# Mutating a nanobody against a cupin protein from Actinomycetes

The target was a mannose-6-phosphate isomerase-like protein of the cupin superfamily, from Actinomycetes, and the binder was a nanobody. All structures and binding outcomes described here were computed, and none was measured in an assay.

Target sequence: MNTPFLVRGANRERLTLDNRPAGIGASSAGQFVIRADGTATFDRHHHTTWEAWFIAAGFGAVAVGEHTFDVQPGDLVFTPPGVDHDITAVRGGAELRIFWITGETPDGTPPGHLHRDPVDAARHLVPAVPAPIEGAGDVR

Starting nanobody: QVQLQESGGGLVQPGGSLRLSCAASGSIDLFESLGWYRQPPGKQREWVATISRDGGTNYADSVKGRFAISRDNAKNTVYLQMNDLKPEDTAVYYCNAKEDGVLSWGQGTQVTVSS

Backbone model:
């Protein structure tokens, strides 16, 4: 069965539009880790859907648009549609472990990772400069 | 967490060639993209090349026509063929893999282009 009621993020499993249970209004969910030693870093981006981060373990700093927050286990971070988000520091330990969930896109398509810097956008093999299309982000 | 290890760097004269390899500890065909970055002396890390899951490639303007990224999924390895090397190509070269907004990085390999 390909419909997950349980996602084992430690196995790199995730909720996707293709596998989600009927009636779940999220486009993706899973877990990732950012490491203090620089071997796993975050790619600052935005998308057309909202996102929430649940800080499961570790301490660090996050950016949501122009705001910066120190974070700790138990915190929730919400990113509105169109707002750049980033993880800028891991503090006091080896890693910051985060579970994410993203909402649905307005047109029901999978969300992409969008970058405001044309050099960053060019890394993803899509037109960097907008046509009248809102989802010119990373491939999935 | 996939681990990445670069190799193939070294000292080369201008106009020379090198091929970098990046061995992954797990399957690379699951990532959104694989790429190469470099950090020149005293500068920030900069993008060099990307190869997507579907095989599409893109390059920074400074290396187009001289560098070629490729991959061998059976060997879990990404390559960067570097031709017509110039002194400004001197840098530590890093491979990376991207999934879910997270970039996994190798430890880097030094490339020095000098007469």
């Amino acid at each position: 069965m390909n419909t997950p009621f349980l996602v084992r993020g430690a196995n790199r499993e995730r909720l996707t539009l293709d596998n989600r249970p009927a009636g779940i209004g999220a486009s993706s969910a899973g877990q990732f880790v950012i490491r203090a030693d620089g071997t796993a870093t975050f790619d600052r981006h935005h998308h057309t859907t909202w996102e929430a981060w649940f800080i499961a373990a570790g301490f660090g700093a996050v950016a949501v648009g122009e705001h910066t927050f120190d974070v700790q286990p138990g915190d929730l971070v919400f990113t509105p549609p169109g707002v750049d988000h980033d993880i800028t520091a891991v503090r006091g330990g080896a890693e910051l472990r985060i579970f994410w969930i993203t909402g649905e896109t307005p047109d029901g398509t999978p969300p992409g990772h969008l970058h405001r810097d044309p050099v960053d956008a060019a890394r993803h093999l899509v037109p960097a400069v907008p046509a009248p299309i809102e989802g010119a982000g990373d491939v999935r | 967490q996939v681990q990445l290890q670069e190799s193939g760097g070294g000292l080369v004269q201008p106009g020379g060639s090198l091929r970098l390899s990046c061995a992954a500890s797990g399957s690379i065909d699951l990532f959104e993209s694989l790429g190469w970055y470099r950090q020149p002396p005293g500068k920030q890390r900069e993008w060099v090349a990307t190869i997507s899951r579907d095989g599409g490639t893109n390059y920074a303007d400074s290396v187009k026509g001289r560098f070629a990224i490729s991959r061998d999924n059976a060997k879990n390895t990404v390559y960067l063929q570097m031709n017509d090397l110039k002194p400004e190509d001197t840098a530590v070269y890093y491979c990376n893999a991207k999934e879910d907004g997270v970039l996994s990085w190798g430890q880097g390999t030094q490339v020095t282009v000098s007469s």

The site on the target included strand residues Phe32, Ile34 and Ala40 to Phe42, loop residues Arg12, Arg14 and Asp43, and a helical stretch from Ala122 to His124. Numbering runs sequentially along each chain rather than by an antibody scheme. Every mutation was made in the nanobody and judged against the working design, the best one up to that point.

Trial 1. Phe31Leu/Asp100Glu/Leu103Ile changed a CDR1 residue that grazed target Arg12 and two residues in CDR3. Asp100 formed a salt bridge with target Arg14, while Leu103 lay against target Asp43 and shared a backbone hydrogen bond with target Thr41. Predicted binding was essentially unchanged, and the starting design stayed. The replacements made the same contacts, as suits substitutions that preserve charge or hydrophobic character.

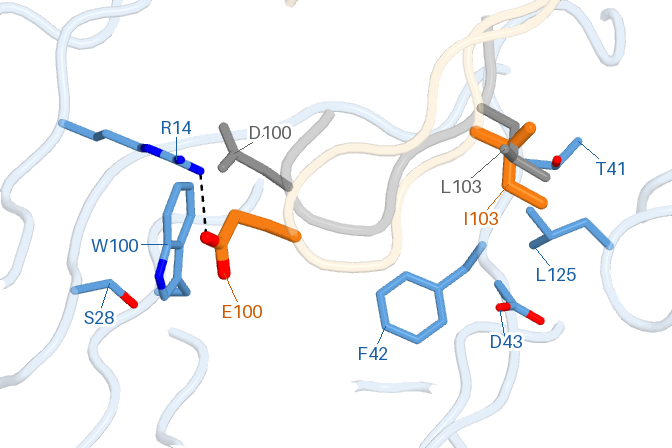
Asp100Glu and Leu103Ile with target Arg14, Thr41, Asp43 and Trp100; in the close-ups, old side chains are gray, new ones orange and target residues blue. The close-ups each come from a single predicted structure, whose polar contacts are dashed; the text follows the consensus of the predictions, so the two can differ.

Trial 2. Gly26Asp added a side chain at a CDR1 position that had no lasting contact with the target. The result was a predicted gain, and this variant became the working design. Asp26 formed a salt bridge with target Arg12, which already paired with nanobody Glu99. That extra charge pair probably explained the improvement.

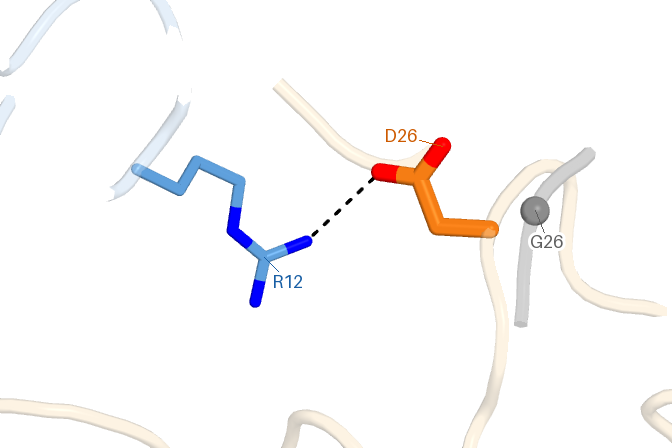
Gly26Asp with target Arg12.

Trial 3. Phe31Val/Gly56Ser/Leu103Phe altered the light contact with target Arg12, a CDR2 glycine that brushed target Leu125, and the leucine against target Asp43. The modelled interaction got stronger, and all three mutations were carried forward. Phe103 kept the leucine's contacts and also reached target Pro127, whereas Val31 and Ser56 touched little or nothing. The broad ring may have covered more surface, but the nanobody also moved, so no single mutation could be credited.

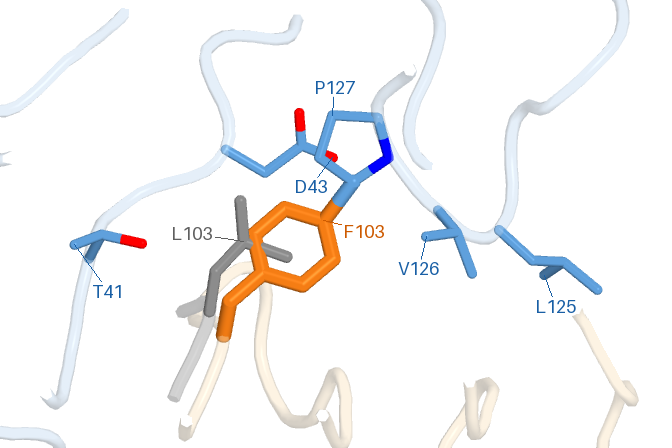
Leu103Phe with target Thr41, Asp43 and Pro127.

Trial 4. Asp26Tyr/Asp100Trp/Phe103Leu replaced the acids paired with target Arg12 and Arg14, along with the ring near target Pro127. The combination was predicted to weaken binding and was dropped. Both new aromatic residues lay against the arginines but could not form salt bridges, Leu103 fell short of Pro127, and the nanobody settled differently. Nonpolar contact was apparently a poor substitute for charge pairing, although the missing ring may also have mattered.

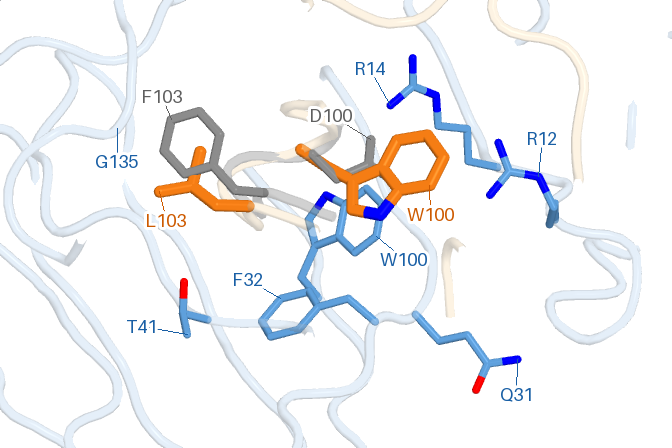
Asp100Trp and Phe103Leu with target Arg14, Thr41 and Trp100.

Trial 5. Ser33Asn/Asn58Val changed a CDR1 serine with no consistent partner and a CDR2 asparagine that by then only skimmed target Ala122. The pair was predicted to boost binding and joined the working design. Val58 nestled against target Arg123 and Leu125, Asn33 grazed target His124, and nanobody Thr50 regained a hydrogen bond to the Arg123 backbone lost in trial 3. Valine plausibly suited the leucine and the arginine's hydrocarbon stem, though it was not tested alone.

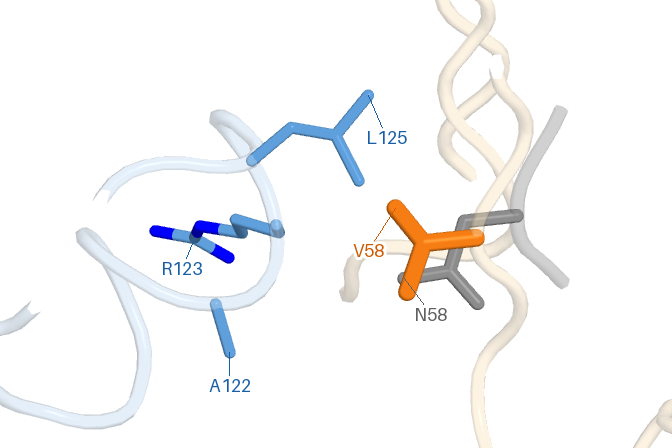
Asn58Val with target Ala122, Arg123 and Leu125.

Trial 6. Ser56Tyr/Phe103Met replaced a serine at the edge of target Leu125 and the ring that now rested against target Asp43 and His124. A large predicted loss followed, and neither mutation was kept. Tyr56 reached target Ala128, but Met103 missed His124, and the hydrogen bond from nanobody Glu32 to target His113 disappeared. Losing the ring probably contributed, though the bulky tyrosine could have shared the blame.

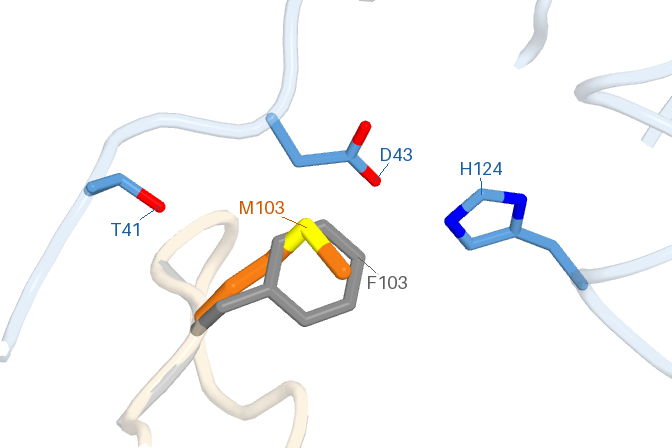
Phe103Met with target Thr41, Asp43 and His124.

Trial 7. Lys98Gln/Glu99Tyr neutralized two CDR3 residues, the lysine paired with target Asp43 and the glutamate paired with target Arg12 and Arg14. The modelled interaction became much weaker, so the working design stood. Gln98 hydrogen-bonded to Asp43 and Tyr99 leaned on Arg12, but the salt bridges at both positions were gone. These charged target residues seemed to favor oppositely charged partners over merely polar ones.

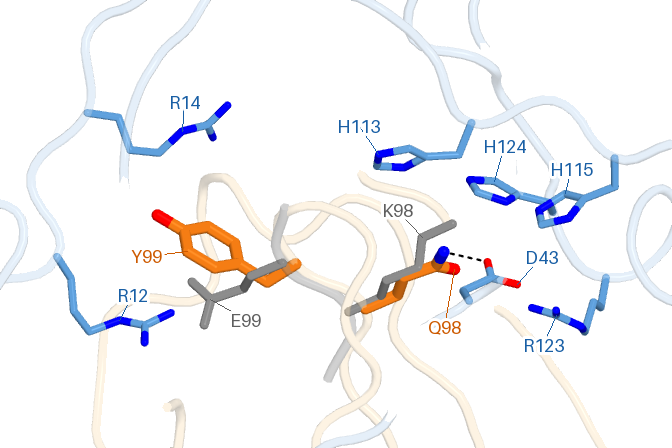
Lys98Gln and Glu99Tyr with target Arg12, Arg14 and Asp43.

Trial 8. Phe103Val shrank the side chain lying against target Asp43 and His124. This was predicted to diminish binding and was set aside. Val103 kept the backbone bond to target Thr41 and still touched Asp43, but it lost His124, and neighboring Val102 lost target Phe42. As a lone mutation, it showed that the side chain mattered here, probably through the ring's reach and flat face.

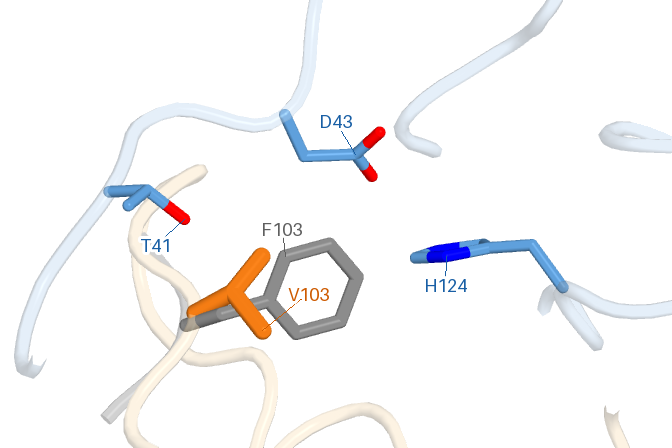
Phe103Val with target Thr41, Asp43 and His124.

Trial 9. Val58Glu/Gly101Leu changed the valine against target Arg123 and Leu125 and a CDR3 glycine whose backbone bonded to that of target Asp43. Predicted binding fell sharply, and the variant was discarded. Glu58 found no stable partner, despite the nearby arginine. Leu101 touched target Phe32, Phe42, His45, Trp100 and His113, but the nanobody moved and Glu99 lost its bridge to target Arg14. The leucine may have crowded the site, although the lost valine contacts offered another explanation.

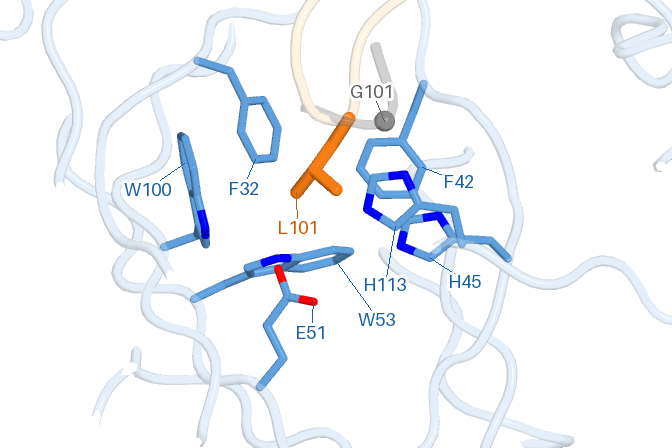
Gly101Leu with target Phe32, Phe42, His45, Trp100 and His113.

Trial 10. Ser27Thr/Ser52Gly/Glu99Gly altered a CDR1 serine whose backbone bonded to target Arg12, a CDR2 serine that brushed target Leu125, and the glutamate bridging target Arg12 and Arg14. The outcome was a predicted loss, leaving the working design in place. Thr27 and Gly99 made no lasting target contact, while Gly52 still brushed Leu125. As in trial 7, removing the glutamate's charge was a likely contributor.

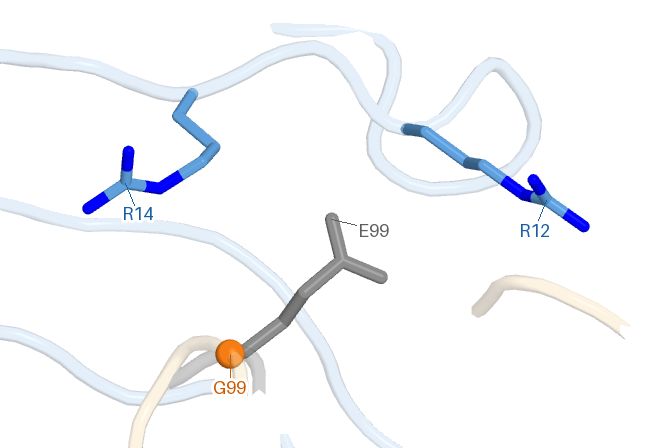
Glu99Gly with target Arg12 and Arg14.

Trial 11. Lys98Asp reversed the charge of the residue paired with target Asp43. The modelled interaction got weaker, and the lysine stayed. Asp98 put one carboxylate close to another, presumably turning attraction into repulsion. The links from nanobody Glu32 to target His113 and from Glu99 to target Arg14 were also lost.

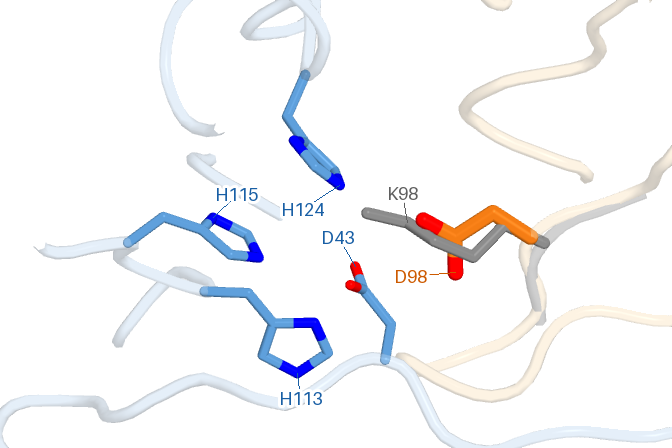
Lys98Asp with target Asp43, His113, His115 and His124.

Trial 12. Lys98Arg/Asp100Thr changed the partners of target Asp43 and Arg14. The pair was predicted to weaken binding and was not adopted. Arg98 preserved the salt bridge and added contact with target His124. Thr100 still touched target Arg14 and Trp100 but carried no charge. The missing acid was the likelier cause, consistent with trials 1 and 4, though a cost from the bulkier arginine could not be excluded.

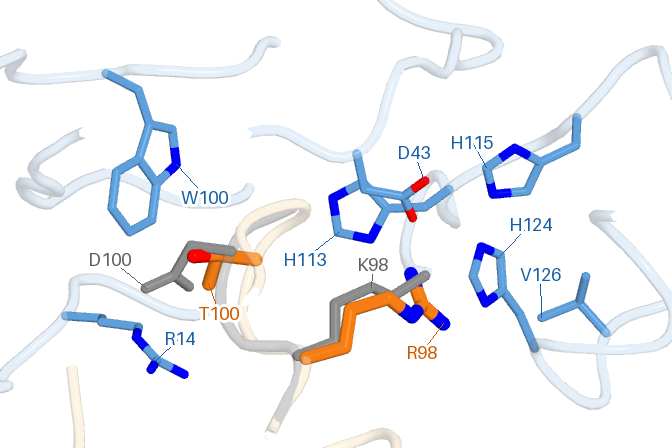
Lys98Arg and Asp100Thr with target Arg14, Asp43, Trp100 and His124.

Trial 13. Asp26Gly/Glu32Asp/Phe103Lys replaced the residues engaging target Arg12, His113 and His124, respectively. Together they brought a predicted loss and were dropped. Gly26 gave up the salt bridge, the shorter Asp32 did not reach His113, and Lys103 lost His124 without forming a salt bridge to target Asp43. Any of these could have contributed, and a new hydrogen bond from nanobody Lys98 to His124 did not compensate.

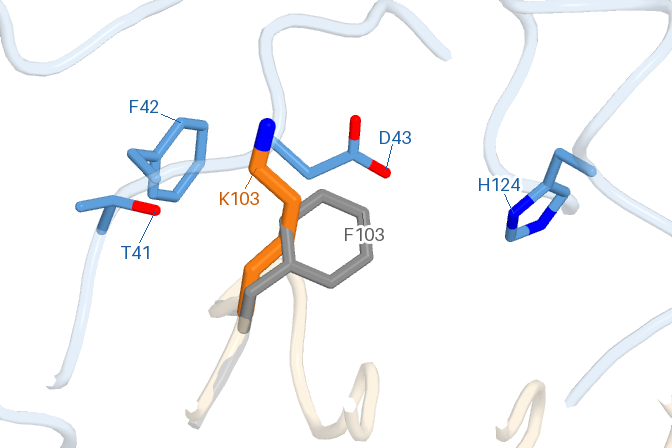
Phe103Lys with target Thr41, Phe42, Asp43 and His124.

Trial 14. Asn33Leu/Glu99Tyr changed the asparagine grazing target His124 and the glutamate paired with target Arg12 and Arg14. This was predicted to diminish binding greatly, so the working design remained. Leu33 made fuller contact with His124, but Tyr99 lost both salt bridges, and nanobody Ser27 lost its bond to Arg12. The same losses had appeared in trial 7, pointing to the tyrosine as a likely cause.

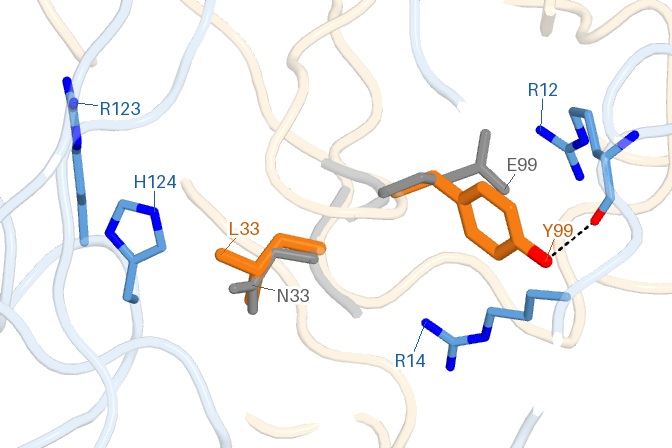
Asn33Leu and Glu99Tyr with target Arg12, Arg14 and His124.

Trial 15. Asp26Asn/Thr50Leu altered the acid paired with target Arg12 and the CDR2 threonine bonded to the backbone of target Arg123. The predicted loss was large, and the variant was not kept. Asn26 touched Arg12 without a salt bridge, while Leu50, lacking a hydroxyl, left Arg123 for target Leu125. Both polar interactions probably mattered, but their shares could not be separated.

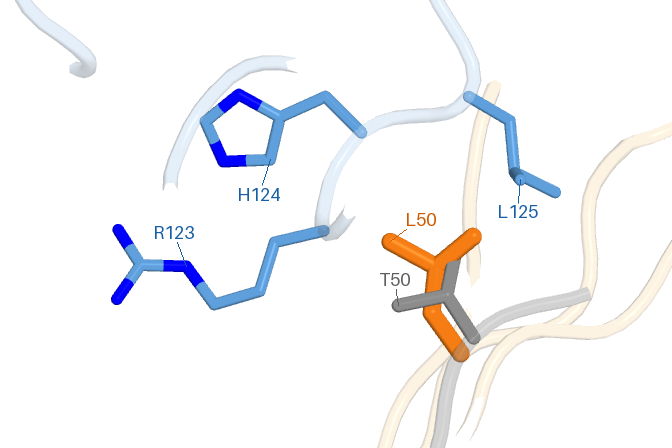
Thr50Leu with target Arg123, His124 and Leu125.

The best design was the one reached in trial 5, carrying Gly26Asp/Phe31Val/Ser33Asn/Gly56Ser/Asn58Val/Leu103Phe. Its predicted binding was far stronger than that of the start, and its interface was modelled with confidence.

Final nanobody: QVQLQESGGGLVQPGGSLRLSCAASDSIDLVENLGWYRQPPGKQREWVATISRDGSTVYADSVKGRFAISRDNAKNTVYLQMNDLKPEDTAVYYCNAKEDGVFSWGQGTQVTVSS

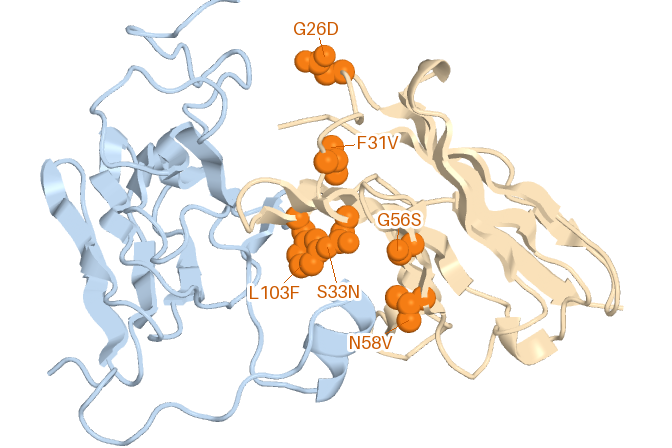
The final complex, with the target pale blue, the nanobody pale orange and side chains that differ from the start shown as orange spheres.

Against this target, the predictions favored matching charges. Acids at nanobody positions 26, 99 and 100 engaged target Arg12 and Arg14, with aspartate or glutamate tolerated at 100, and Lys98 met target Asp43. Backbone hydrogen bonds from nanobody residues 101, 103 and 105 held CDR3 and the adjoining framework along target Asp43, Thr41 and Thr39. Nanobody Val102, which was never varied, sat among target Phe32, Ile34, Ala40 and Phe42.

The predictions also favored an aromatic ring at nanobody position 103 near target His124. With less direct evidence, they favored a small hydrophobic residue at 58 beside target Leu125, threonine at 50 for the target Arg123 backbone, glutamate at 32 for target His113, and glycine at 101. The changes to avoid were neutralizing the paired acids, placing an acid opposite target Asp43, and trading hydrogen bonds or salt bridges for added bulk.